Q: The target is a bacterial SCP2 domain-containing protein: MDEKIKGKKRDNLLEWLRWQGIGLGLKILAFLMRWRGKKDEWLARALRELEGVYRFESGDKKFCRYFILKKGRVFVEKSWSEKPDFTLTLYEPSKLRFRARQMMILEIIFGNKIGQSGNLFYIYQFGFIMSLLERSFRKKKLAGV

The starting design is a 63-residue minibinder: MSPEERFYKLLADSIRKARKNGDDDFLREVIGDVDDDEDIEETIKKLIKKNQITFFRFLFKFL

Modelled complex:
Amino acid sequence: MDEKIKGKKRDNLLEWLRWQGIGLGLKILAFLMRWRGKKDEWLARALRELEGVYRFESGDKKFCRYFILKKGRVFVEKSWSEKPDFTLTLYEPSKLRFRARQMMILEIIFGNKIGQSGNLFYIYQFGFIMSLLERSFRKKKLAGV
Amino acid sequence: MSPEERFYKLLADSIRKARKNGDDDFLREVIGDVDDDEDIEETIKKLIKKNQITFFRFLFKFL
């Protein structure tokens, strides 16, 4: 009994720590979007014109974070009143980092490590914003302008 | 206008503007390696998979 309970308590602690990291990572991403959005017109337009409420959750739904893009604002909350436009469920977040670093993203998607619900176009929208963000850093060619 | 229509309109406008201005860096880096003569609707269809991969690549970098 004690070893099973200790194993489950340790797994819960590790998942809690992971979700603190997920929350921090999302907040950093939101900050980067706001910061680079003030310097890059392509990104600024996307952040002004696009909207979405993204929910990231654990499989048991004990942990979640909302990434919110609304009216030119981008921010992260632990709770939100509106129904999310898209929900991503991370069933084994403690193991995803190793697999993603080995460029097995499509395998992770099709391997049932992630649940997706809502309108998939929100993924396409988010990916577009991420491409603009990535470009904004390479385009430090303030020199090129 | 629906959220989908707003996104696709923004995407199409961005492609047209980048092609008109000769902004090859935007076309290559954001839209992907596409033919400049290609119809915008076909360009958008090719972007779906790219954007999905980009979403998960970036997301897992921050997670």

How does it sit?

A: Binder helices 1 and 2 cover target Trp42, Leu50 and Phe128, while helix 3 sets aromatic rings against a hydrophobic surface around target Leu88 and Ile123. All structures and binding effects here are computed, not measured. Mutations always name binder residues, and the partners they touch are the target's. Each mutant builds on the running best and is kept only if it does better.

Q: What about Phe7Val with Phe55Ser?

A: Phe7 lies among Leu50, Phe121, Tyr124, Gln125 and Phe128; Phe55 meets Leu88, Ile123 and Phe126. The pair is predicted to impair binding. Val7 keeps only Tyr124 and Gln125, and Ser55's hydrogen bonds to the target backbone probably cannot repay the lost packing.

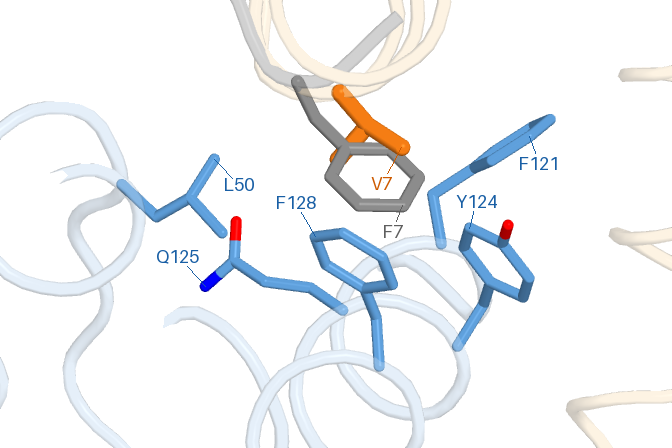
Phe7Val near target Tyr124 and Phe128, with the old side chain gray, the new orange and target residues blue. In every panel, a dashed line is a polar contact in that particular model; the text counts only contacts that most of the models share.

Q: And Glu4Gln, Phe7Asn, Phe62Leu and Leu63Trp?

A: Besides Phe7's cluster, these involve Glu4's hydrogen bond to Asn119, Phe62 on Leu29 and Leu63 on Ile22. Predicted binding is greatly impaired. Trp63 reaches Leu90 and Pro93, but that hydrogen bond goes and Asn7 touches only Gln125. Removing both phenyl rings may outweigh the gain.

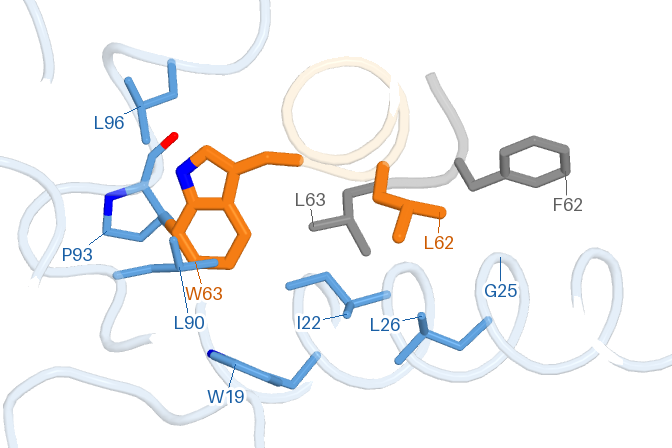
Leu63Trp and Phe62Leu near target Ile22, Gly25 and Leu90.

Q: How about Leu10Gly, Asp13Asn, Phe26Met and Val30Phe?

A: Leu10 touches Ala46 and Leu50, Asp13 pairs with Arg45, and Phe26 and Val30 share Leu132. This mutant is predicted to impair binding severely. No reliable pose emerges, so contacts cannot explain it, though glycine may destabilize helix 1.

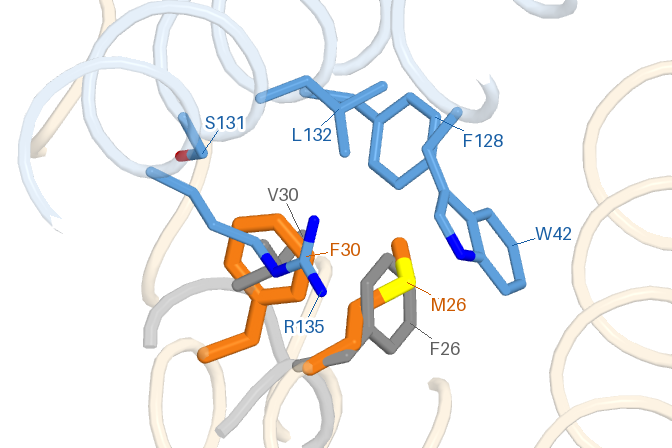
Val30Phe and Phe26Met with target Trp42, Phe128 and Leu132.

Q: What do Asn51Asp and Phe55Gln do?

A: Asn51 hydrogen-bonds to Tyr124's backbone, and Phe55 rests against Phe126. The mutations are predicted to impair binding. The pose shifts, Asp51 loses steady contact and Gln55 only grazes Leu120 and Ile123, suggesting this surface suits such polar groups poorly.

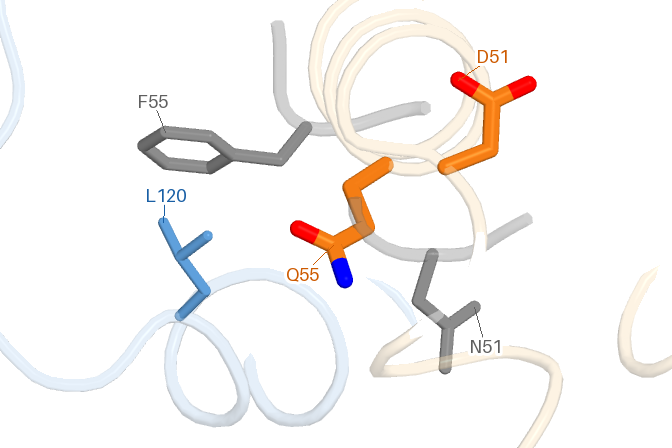
Phe55Gln and Asn51Asp with target Leu120, the old binder overlaid on the new pose.

Q: And Leu10Ala with Leu59Ile?

A: Leu10 covers Arg45, Ala46 and Leu50; Leu59 touches target Phe56. Binding is predicted to be impaired. Ile59 adds Phe126, but Ala10 merely brushes Glu49 and seems too short for its site.

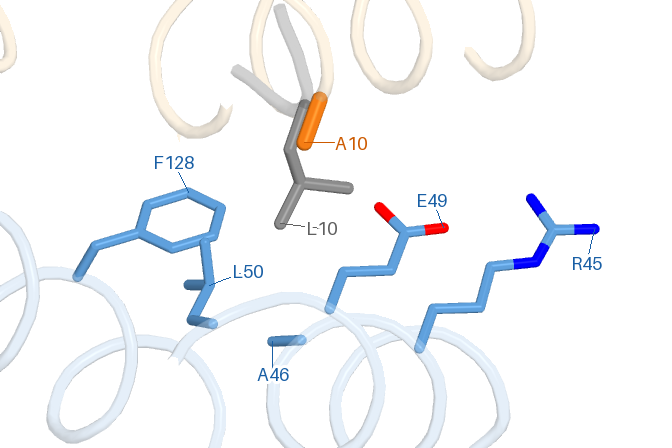
Leu10Ala near target Ala46, Glu49 and Leu50.

Q: What about Ala18Phe with Phe56Val?

A: Ala18 grazes Trp42, while binder Phe56 nestles among Leu88, Ile105, Ile109, Ile114 and Ile123. The prediction is impaired binding. Phe18 finds no steady partner and Val56 retains only Ile105, probably leaving that hydrophobic site underfilled.

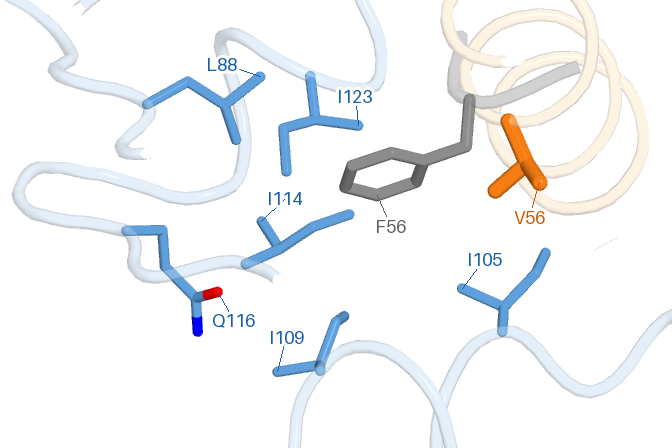
Phe56Val among target Leu88, Ile105, Ile109 and Ile114.

Q: How do Phe55Leu and Leu63Tyr fare?

A: Phe55 reaches Leu88, and Leu63 touches Ile22. Together the changes are predicted to impair binding. Tyr63 gains Trp19 and a hydrogen bond to Glu15, but Leu55 loses Leu88, which may matter more than contacts at the binder's tip.

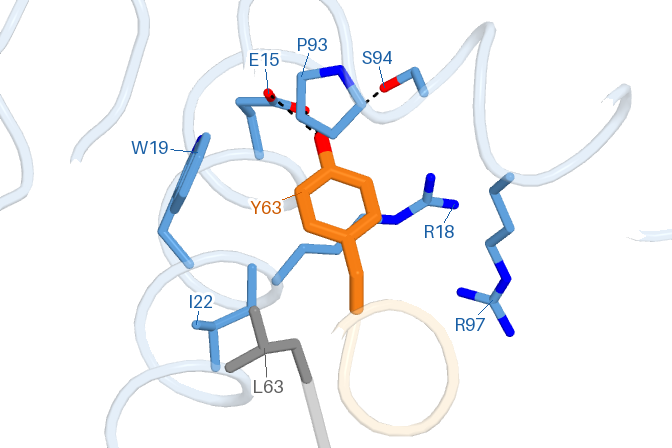
Leu63Tyr near target Glu15, Trp19 and Ile22, the old binder overlaid on the new pose.

Q: And Leu10Phe with Gln52Trp?

A: Leu10 sits on Arg45, Ala46 and Leu50, and Gln52 on Ile123 and Tyr124. This mutant is predicted to improve binding and becomes the running best. Phe10 adds Glu49 and Phe128; Trp52 adds Leu106 and Ile109. Either ring could help by burying more hydrophobic surface.

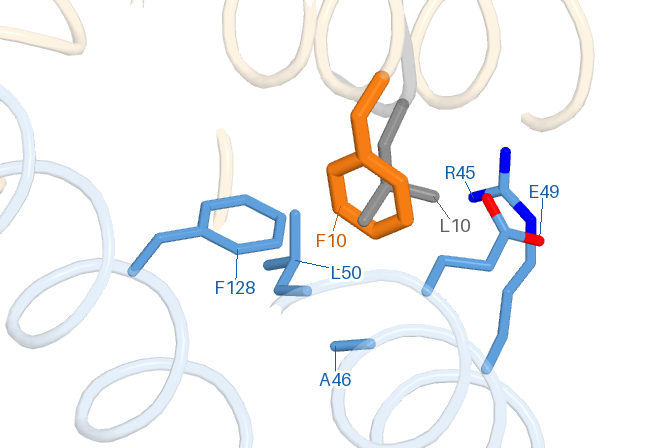
Leu10Phe near target Glu49, Leu50 and Phe128.

Q: What about Glu4Phe with Phe62Thr?

A: Glu4 leans on Phe121, and Phe62 on Gly25 and Leu29. A large impairment of binding is predicted. Phe4 gains no new partner and Thr62 has no steady one, so lost packing near the binder's end is a plausible cause.

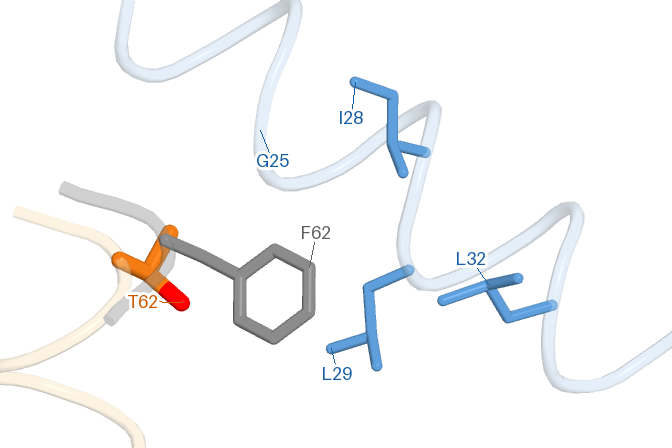
Phe62Thr near target Gly25 and Leu29.

Q: And Val30Thr, Ile53Lys, Phe56Tyr and Phe62Tyr?

A: Val30 touches Phe128, Leu132 and Arg135, Ile53 grazes Ile105, and both phenylalanines occupy their hydrophobic sites. The set is predicted to impair binding. Tyr56 hydrogen-bonds to Gln116 but loses Ile123, Thr30 loses Arg135, and Tyr62 leaves Gly25 and Leu29. Added polarity probably suits these surfaces poorly.

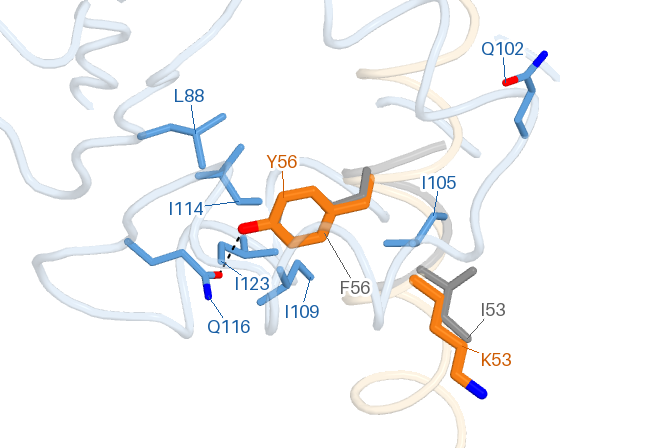
Phe56Tyr and Ile53Lys near target Ile105 and Gln116.

Q: What do Asp23Arg and Phe58Gln do?

A: Asp23, in a loop, hydrogen-bonds to Trp42; Phe58 rests on Met130. They are predicted to impair binding sharply. Arg23 sits near Lys139, and Gln58 trades Met130 for Gly127. Charge repulsion and lost hydrophobic contact may both contribute.

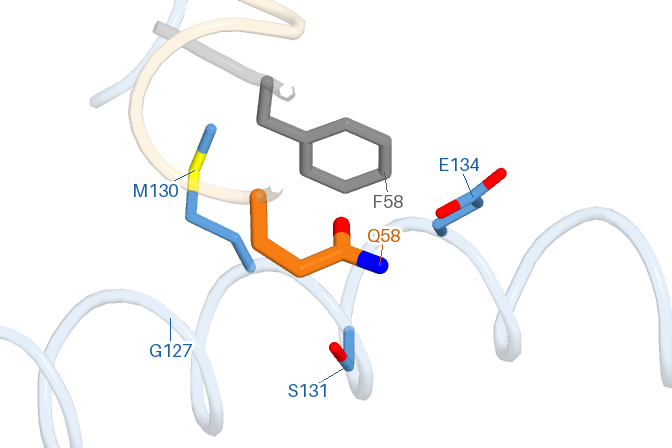
Phe58Gln near target Gly127 and Met130.

Q: How about Glu4Arg, Asp13Glu, Ala18Asn and Leu47Val?

A: Glu4 meets Phe121, Asp13 brushes Arg45, Ala18 touches Trp42 and Leu47 touches Phe128. Predicted binding is greatly impaired. Arg4 hydrogen-bonds to Asn119, but Glu13 approaches the like-charged Glu49, while Asn18 and Val47 scarcely reach their aromatic partners. Repulsion and looser packing probably dominate.

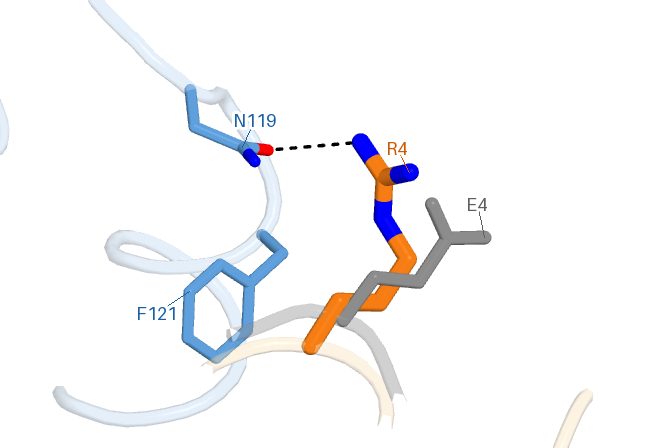
Glu4Arg near target Asn119 and Phe121.

Q: And Pro3Ile with Phe10Val?

A: Pro3 touches Tyr122, while Phe10 spans from Arg45 to Phe128. This pair is predicted to impair binding severely. Ile3 keeps Tyr122, but Val10 holds only Glu49 and Leu50, again suggesting that position 10 needs bulk.

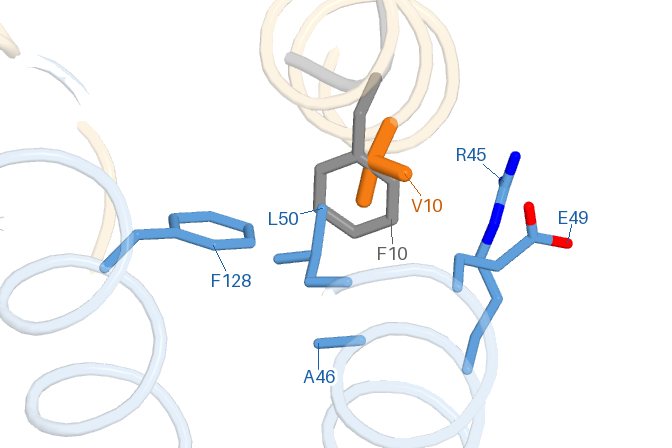
Phe10Val near target Arg45, Leu50 and Phe128.

Q: And Pro3Ile with Trp52Gln?

A: Pro3 touches Tyr122; Trp52 covers Leu106, Ile109, Ile123 and Tyr124. Binding is predicted to improve, making this the running best. Ile3 adds Asn119 and Phe121, while the restored Gln52 keeps only Tyr124. The tryptophan thus seems dispensable, and Phe10Val looks responsible for the previous mutant's result.

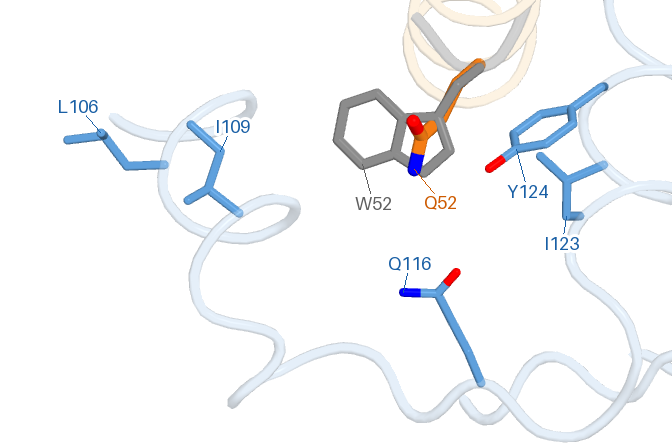
Trp52Gln near target Leu106, Ile109 and Tyr124.

Q: What about Ser14Asn with Lys61His?

A: Ser14 touches Trp42 and hydrogen-bonds to Arg45; Lys61 has no steady partner. The mutant is predicted to impair binding. Asn14 keeps both contacts and His61 stays free, so the cause is unclear, although binder Asp25 loses its salt bridge to Arg135.

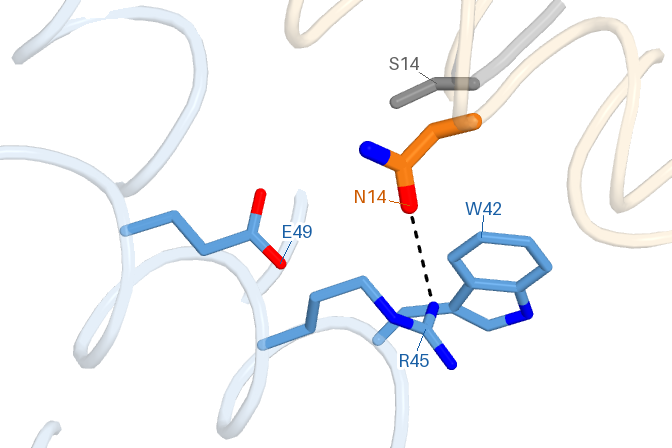
Ser14Asn near target Trp42, Arg45 and Glu49.

Q: And Ser14Asn with Ile53Glu?

A: Ser14 again starts on Trp42 and Arg45, and Ile53 lacks steady contact. Impaired binding is predicted here too. Asn14 loses the Arg45 hydrogen bond, and Glu53 grazes Ile105. The shared asparagine may fit poorly, though neither mutant isolates it.

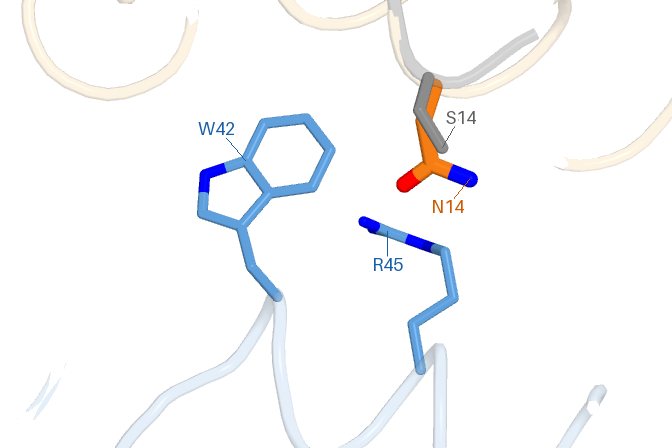
Ser14Asn beside target Trp42 and Arg45.

Q: What do Tyr8Lys, Leu47Met, Asn51Ala and Lys61His do?

A: Tyr8 and Lys61 lack steady partners, Leu47 touches Phe128, and Asn51 hydrogen-bonds to Tyr124's backbone. The combination is predicted to improve binding and becomes the running best. Lys8 reaches Phe121, Met47 keeps Phe128, and Ala51 lies against Tyr124, Gly127 and Phe128 without that bond. Binder Thr54 gains a hydrogen bond to Ser131. Small, helix-favoring alanine may fit more snugly, but no mutation can be credited alone.

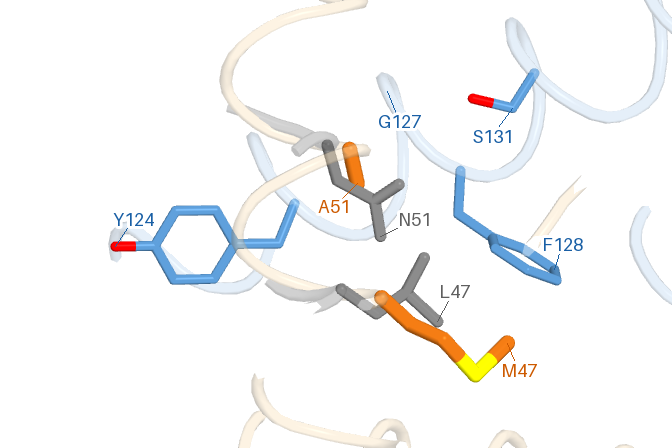
Asn51Ala and Leu47Met near target Tyr124, Gly127 and Phe128.

Q: Which design is best overall?

A: That mutant, which is predicted to improve binding greatly over the start. It carries Pro3Ile, Tyr8Lys, Leu10Phe, Leu47Met, Asn51Ala and Lys61His: MSIEERFKKFLADSIRKARKNGDDDFLREVIGDVDDDEDIEETIKKMIKKAQITFFRFLFHFL

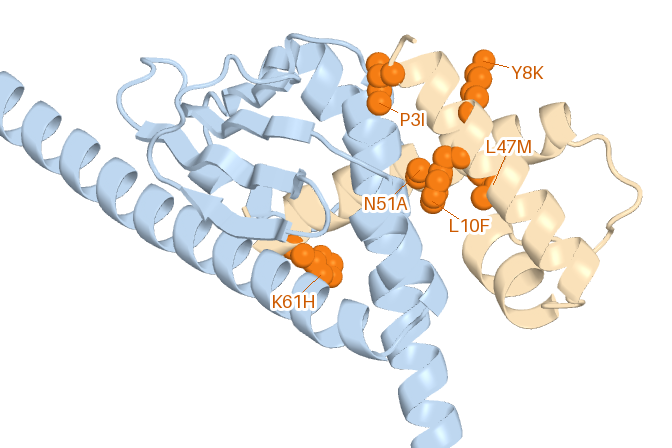
The final complex, target pale blue and binder pale orange, with side chains that differ from the start as orange spheres.

Q: What does this target want from a binder?

A: The predictions favor a broad hydrophobic interface, though grouped mutations leave individual roles inferred. On helix 1, they favor aromatic Phe7 and Phe10 against target Leu50 and Phe128, aliphatic Ile3 on target Phe121, and small Ser14 and Ala18 beside target Trp42. On helix 3, they favor small, uncharged Ala51 against target Gly127, with Phe55, Phe56 and Phe58 covering target Leu88, Ile114 and Met130. Binder Phe62 also seems worth keeping, despite lacking steady contact in the final model.

They disfavor shrinking these rings or making them polar, and placing like charges near target Glu49 or Lys139. An extra hydrogen bond or a larger terminal residue does not appear to compensate for lost central packing.